# Designing a minibinder for a DUF1795 protein

The target is a DUF1795 domain-containing protein from a Chloroflexota bacterium.

Target sequence: MASTAVAATVCEFFGTRFVPFAGWRVEEHSEVGEPISRVSLDGYVGTHHVLVSIIPRELRTSVAPTPSAQAAAYFSSLRAGMTDWTDVSVGQFDAPGRSYPVAFGQRLVKGSLPLFDTEQHDTVLLVFPNDFPAGRYFYVFFWTDIHFVGERPNNLGELRILLDSFEVRSPPVVGAASRGCT

Starting binder: MKESIEDLSEEELDFALEFLEDFLFSFEYKLKRSIKDKIFSHFFFVLNELYQFIKIIDDLKSYKKKLKKKR

In silico complex, binder last:
Amino acid sequence: MASTAVAATVCEFFGTRFVPFAGWRVEEHSEVGEPISRVSLDGYVGTHHVLVSIIPRELRTSVAPTPSAQAAAYFSSLRAGMTDWTDVSVGQFDAPGRSYPVAFGQRLVKGSLPLFDTEQHDTVLLVFPNDFPAGRYFYVFFWTDIHFVGERPNNLGELRILLDSFEVRSPPVVGAASRGCT
Amino acid sequence: MKESIEDLSEEELDFALEFLEDFLFSFEYKLKRSIKDKIFSHFFFVLNELYQFIKIIDDLKSYKKKLKKKR
């Protein structure tokens, strides 16, 4: 049995709990004097630099009354300025004891400097918690994978592993628990 | 089907600006990481991406100003 591993780091931010990949850095962000409003996780898989940002967002029921409508509005906004997004895929993410409506889109960002032969694959995943009494929040996972042209990107598989650990315990309101990583 | 910024209402434009600004920190983070890790191919890639992203935001803000003047 060779299963003795370094103890997993557990992070708690804005009412959520998740386990970053071993050895990845975790950076929290807040405006001065404000609660933590986002977390960035990054590391390397081979030569790939992979970053995921997790951002709680308010559901805009006056503009988009359902998770599906909110996802459509979100990607329509992205397409207005950032081209080459795939069609939005919608579905459910299921894990024991929890199920989240999700929506995602992907794009390829080609490098403008041929000397370096670098590109980036992006995945934006929206996660809609089921059980909030207010029902007003969703989470943006902005996943990026910078790599050399021709290399296979690390995309939904790794994001799925992170999402398997992702648990929403309370709404992301002012004062929601952000105990950091332990 | 909305395929350009001129197709957006003022409310949709506010939406777009808010959502695109959420990603600005991610680009700035990647830039700092590439410098710290001394990976120049990543640095130049991300710098160009950030520049293009800022231009997009500026275009949206300029169009929002035009909509306000028409009122």

Every binding outcome here is computed from a predicted structure, so neither structures nor outcomes are measurements.

## Helix 1 and the target's strands

What happens when the binder receives E18R/F23G/F27W/K36R?

It is predicted to bind far worse, and the start remains the working design. The variant cannot be placed reliably, so only the old contacts offer clues. Binder E18 pairs with target R57 and R60, where arginine would face repulsion. Binder F23 fills a hydrophobic patch around target Y74, L78, V124 and F142, which glycine cannot do. Either replacement could contribute.

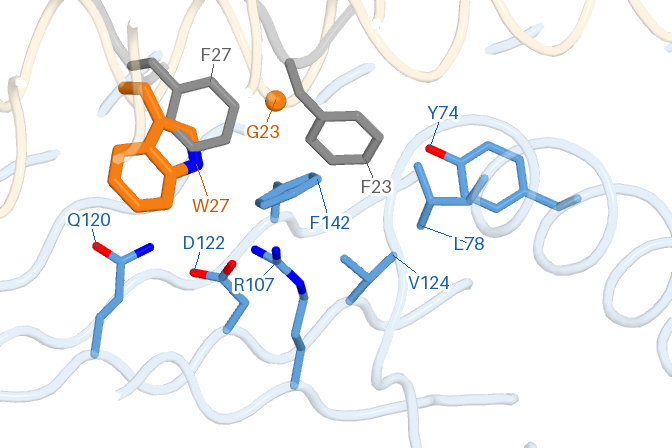
F23G and F27W near target Y74, L78 and F142, with old side chains gray, new ones orange and target residues blue. These views use one predicted model apiece and draw its polar contacts as dashes; the text follows the consensus of the predictions, so the two can differ.

How does F19H/F25E/S26D/F45L fare?

The modelled interface deteriorates, and the set is dropped. Binder H19 puts a more polar ring beside target Y74, a possible cost. Binder E25 pairs with target R38 but loses H29, while D26 retains the hydrogen bond to target S53. The smaller L45 reaches less of the target than F45 does.

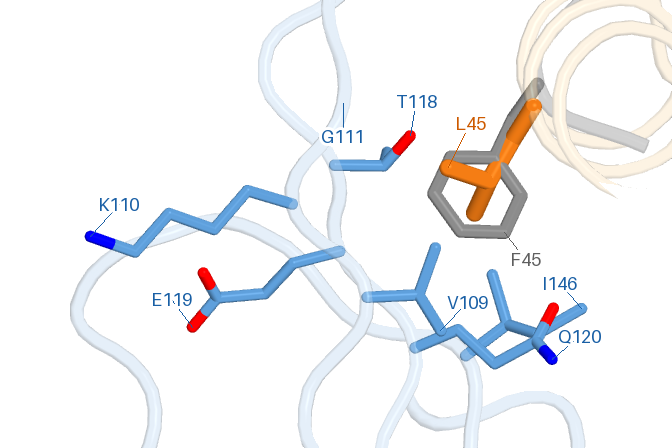
F45L beside target V109, E119 and Q120.

What does F15S/F19P/K30R/F45A do?

This round is predicted to be neutral and is not carried forward. Binder S15 loses target R60, and A45 gives up nearly all its contact. However, P19 lies against target Y74, S77 and L78, and R30 hydrogen-bonds to target T144 instead of Q120. Gains and losses may cancel.

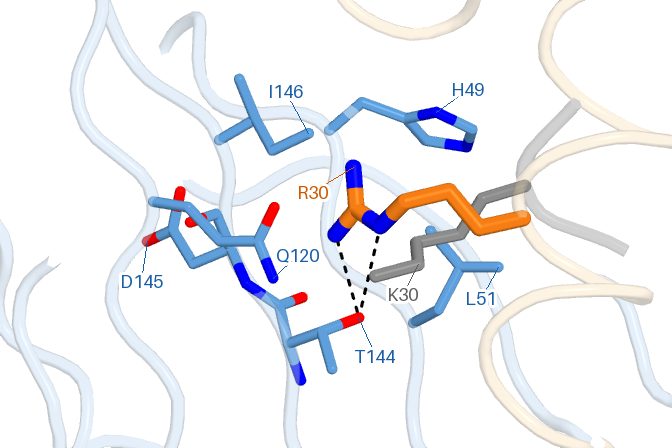
K30R near target L51, Q120, T144 and I146.

## The target's helix and the R38 patch

Does E11F/F15I/L20Y/F45L change the prediction?

It brings a predicted gain and becomes the working design. Where binder L20 touches only target M82, Y20 covers target L78, G81 and M82 and hydrogen-bonds to the backbone there. Binder I15 settles against target A73, Y74 and S77, F11 spreads along the target's R60–V63 loop, and L45 keeps part of the old phenylalanine's footprint. Fuller coverage of the target's helix is a plausible cause, though no replacement is tested alone.

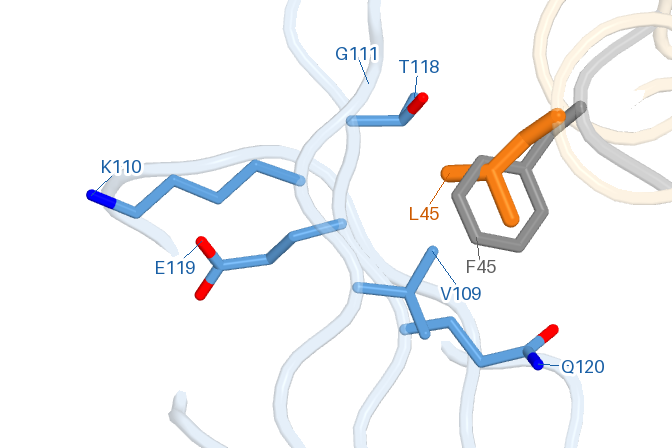
F45L alongside target T118, E119 and Q120.

What follows from adding S26D/F53T?

The pair is expected to enhance affinity, and both join the working design. Binder D26 turns serine's hydrogen bond with target R38 into a salt bridge, keeps the bond to target S53 and touches target L51 and F142. Binder T53 only grazes target M82, on which F53 rests. The charge pairing seems the likelier benefit, suggesting that S26D's companions caused the second round's loss.

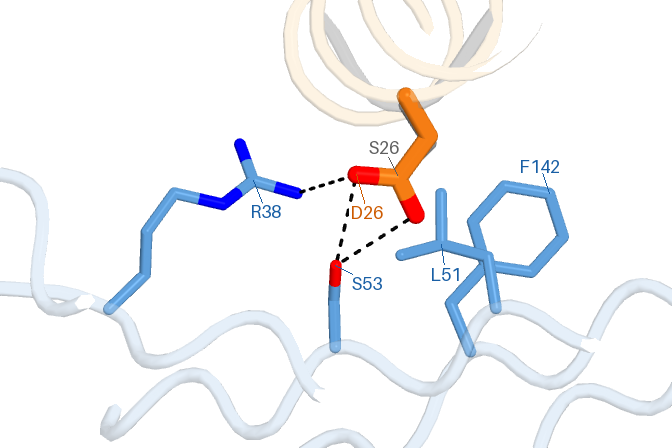
S26D among target R38, L51, S53 and F142.

## Binder position 33 and helix 2

How does the interface respond to F19H/R33H?

The result is a predicted loss, so neither is kept. Binder F19 now contacts target Y74, L78 and V124, whereas H19 reaches only Y74. Binder H33 hydrogen-bonds to target R25 and E27 but gives up arginine's salt bridge with target D42. A second loss involving F19H suggests that histidine suits this hydrophobic site poorly.

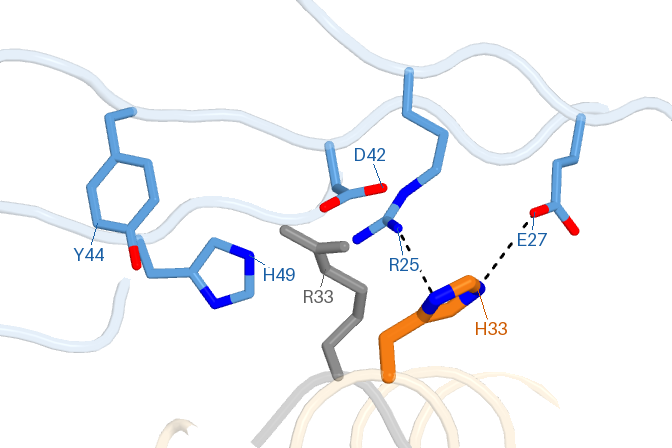
R33H near target R25, E27 and D42.

What is the effect of E3Q/A16R/R33F/L45A?

The modelled interface deteriorates sharply, and the working design stands. Binder Q3 loses the salt bridge to target R79, and F33 the one to target D42. Binder R16 only skims target S77, where alanine fits closely, and A45 has no lasting contact. The whole binder also shifts, making the causes hard to separate.

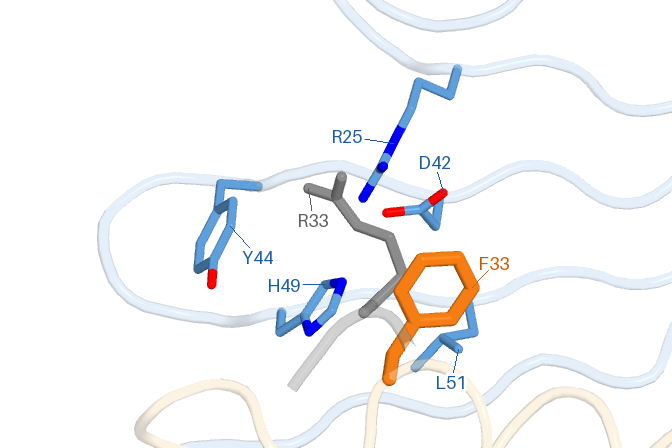
R33F beside target R25, D42, H49 and L51.

Where does I15L/H42Y/L45W/E49V lead?

It is expected to reduce affinity greatly and is discarded. Binder V49 cannot keep glutamate's salt bridge to target R107, and L15 trades target S77 for R60. Binder Y42 adds a hydrogen bond to target H49 and W45 adds contact with target T118, yet F23 loses target L78 and V124. The missing charge pair, or a fit disturbed by larger rings, may outweigh the additions.

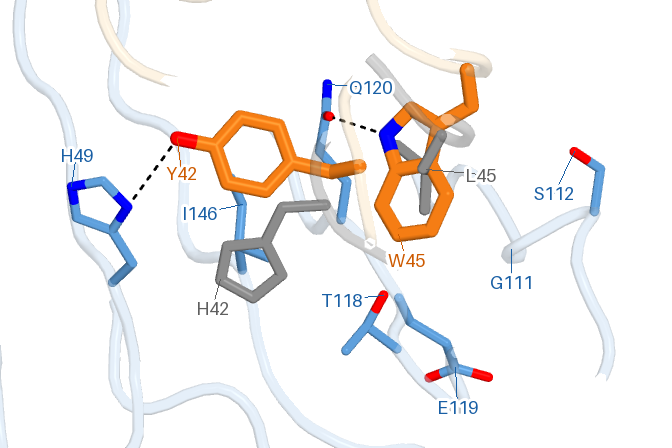
L45W and H42Y near target H49, T118, Q120 and I146.

## Charged and aromatic residues along helix 1

What comes of K2F/I15F/E18R/F25M?

This set is predicted to be deleterious and is left behind. Binder R18 faces target R57 and R60 with a like charge where E18 forms salt bridges, the most evident likely cost. Binder F15 loses target S77, M25 exchanges target H29 for E31, and F2 finds no stable partner.

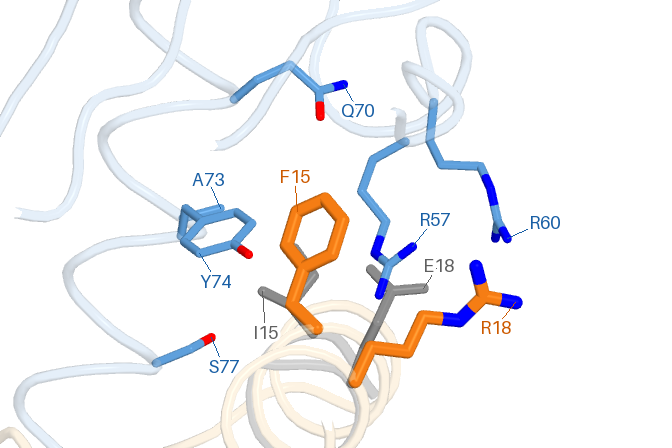
I15F and E18R beside target R57, R60, A73 and Y74.

How does E3A/F27L/Y29K/L45T compare?

Predicted binding is about the same, and the working design stays. Binder A3 loses the salt bridge to target R79, and L27 loses target F142. In possible compensation, K29 pairs with target E27 in place of tyrosine's hydrogen bond to target D42, and T45 hydrogen-bonds to target T118. The charge pair at binder position 3 thus appears dispensable.

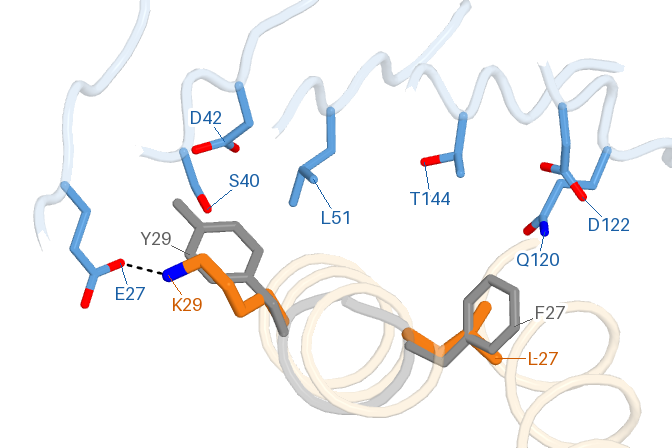
Y29K and F27L near target E27, D42, L51 and Q120.

Does F11E/R33K make a difference?

The modelled interface holds level, and the pair is not adopted. Binder E11 swaps the ring's broad contact for a hydrogen bond to target S62, while K33 preserves the salt bridge with target D42. Position 11 apparently does not require an aromatic residue.

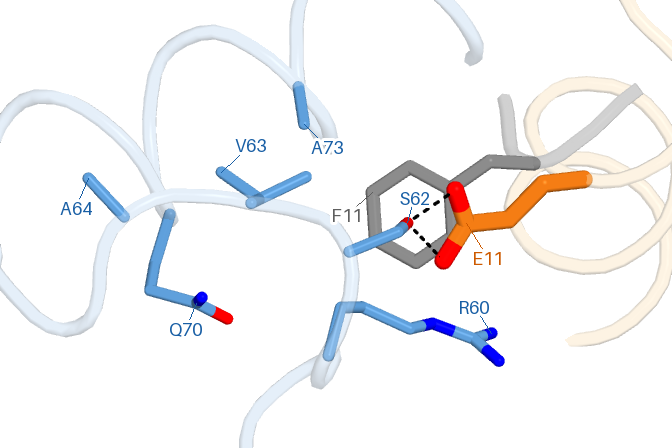
F11E beside target R60, S62 and V63.

What about D22Q/F27L/R33Y/F44V?

This variant is predicted to bind worse and is set aside. Binder D22 forms salt bridges with target R38 and R57, whereas uncharged Q22 retains only target I55. Binder Y33 hydrogen-bonds to target E27 instead of pairing with D42, L27 loses target F142, and V44 loses target F116. Since F27L also occurs in a neutral round, the lost charge pairs are stronger suspects.

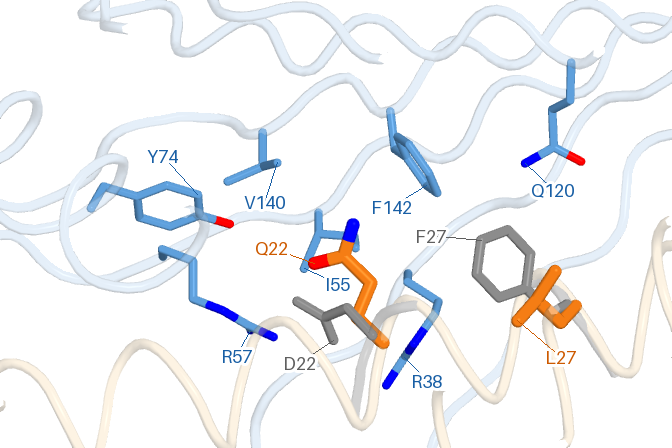
D22Q and F27L near target R38, I55, R57 and F142.

## Around target L78 and L51

How does K2A/F19M/Y20E/Y29W turn out?

A predicted loss leaves the working design unchanged. Binder E20 merely brushes target G81 and M82, without tyrosine's close fit or its hydrogen bonds to the backbone. Binder M19 loses target V124, while W29 keeps the same neighbors as Y29 and position 2 has little contact either way. Position 20 is therefore a plausible source of the loss.

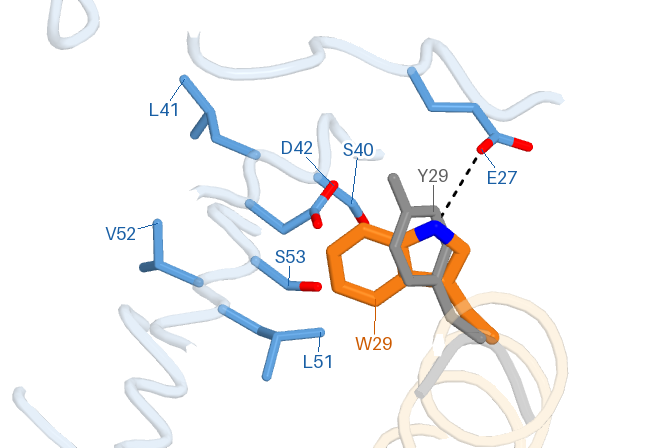
Y29W among target E27, S40, D42 and L51.

What results from S4P/E18D/F19I/K36P?

Affinity is expected to change little, and the set is not retained. Binder D18 is shorter than glutamate but still pairs with target R60. Binder I19 loses target V124 yet keeps a hydrophobic group against target Y74 and L78. Both prolines replace residues with marginal contact. Preserving the chemistry at 18 and 19 may be enough.

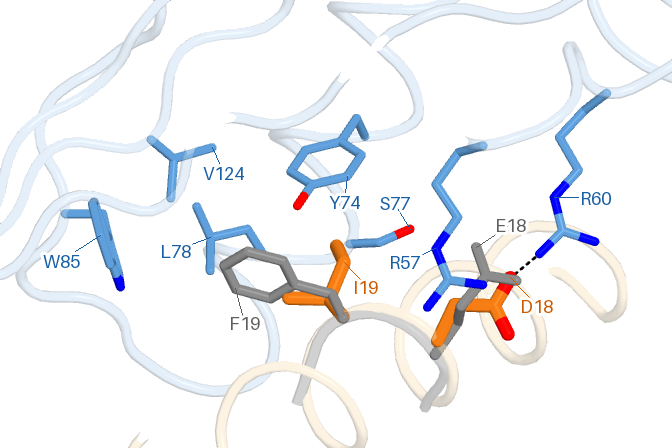
F19I and E18D beside target R57, R60, Y74 and L78.

What happens with F27Q/K30L/V46H/I56V?

The modelled interface improves, and all four replacements are kept. Binder Q27 gives up the ring's contact with target F142 to hydrogen-bond with target Q120. Binder H46 bonds to the same glutamine, which valine scarcely reaches. Binder L30 sheds lysine's hydrogen bonds but stays against target L51, T144 and I146, and V56 keeps target G81 and M82. Polar partners for the glutamine, with a nonpolar side chain nearby, may together explain the gain.

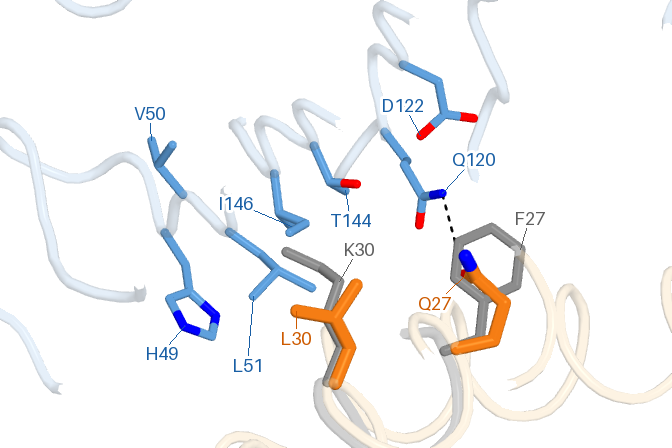
K30L and F27Q near target L51, Q120, T144 and I146.

## What the target wants from a binder

The best design overall carries E11F/F15I/L20Y/S26D/F27Q/K30L/F45L/V46H/F53T/I56V and is predicted to bind far better than the start.

Final binder: MKESIEDLSEFELDIALEFYEDFLFDQEYLLKRSIKDKIFSHFFLHLNELYQTIKVIDDLKSYKKKLKKKR

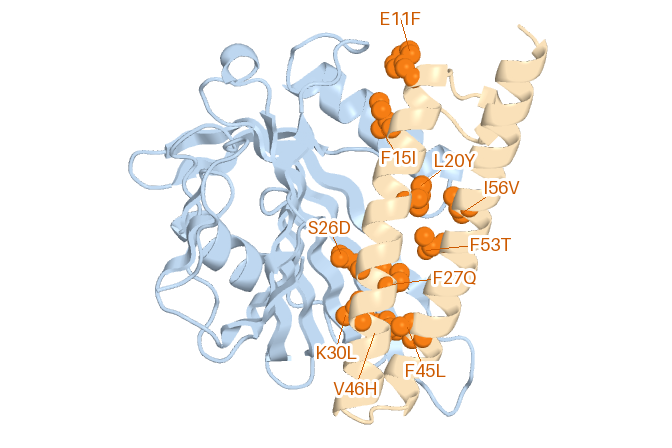
The final complex, with the target pale blue, the binder pale orange and side chains that differ from the start as orange spheres.

Because replacements always come in groups, the preferences at each position are inferences. The predictions favor acidic residues at binder positions 18, 22 and 26, facing target R38, R57 and R60. They favor hydrophobic side chains at 15, 19 and 23, on and beside the target's helix, and tyrosine at 20, which covers target L78 and M82 while bonding to their backbone.

Farther along the strands, they favor leucine at binder position 30 together with hydrogen-bonding residues at 27 and 46 for target Q120. Glutamate at 49 is worth keeping opposite target R107, and arginine or lysine at 33 near target D42. Binder positions 3, 11 and 45 appear more tolerant.

The replacements to avoid, on these predictions, are arginine at 18, histidine at 19, glutamate at 20, glycine at 23, and those that remove the negative charge at 22 or 49.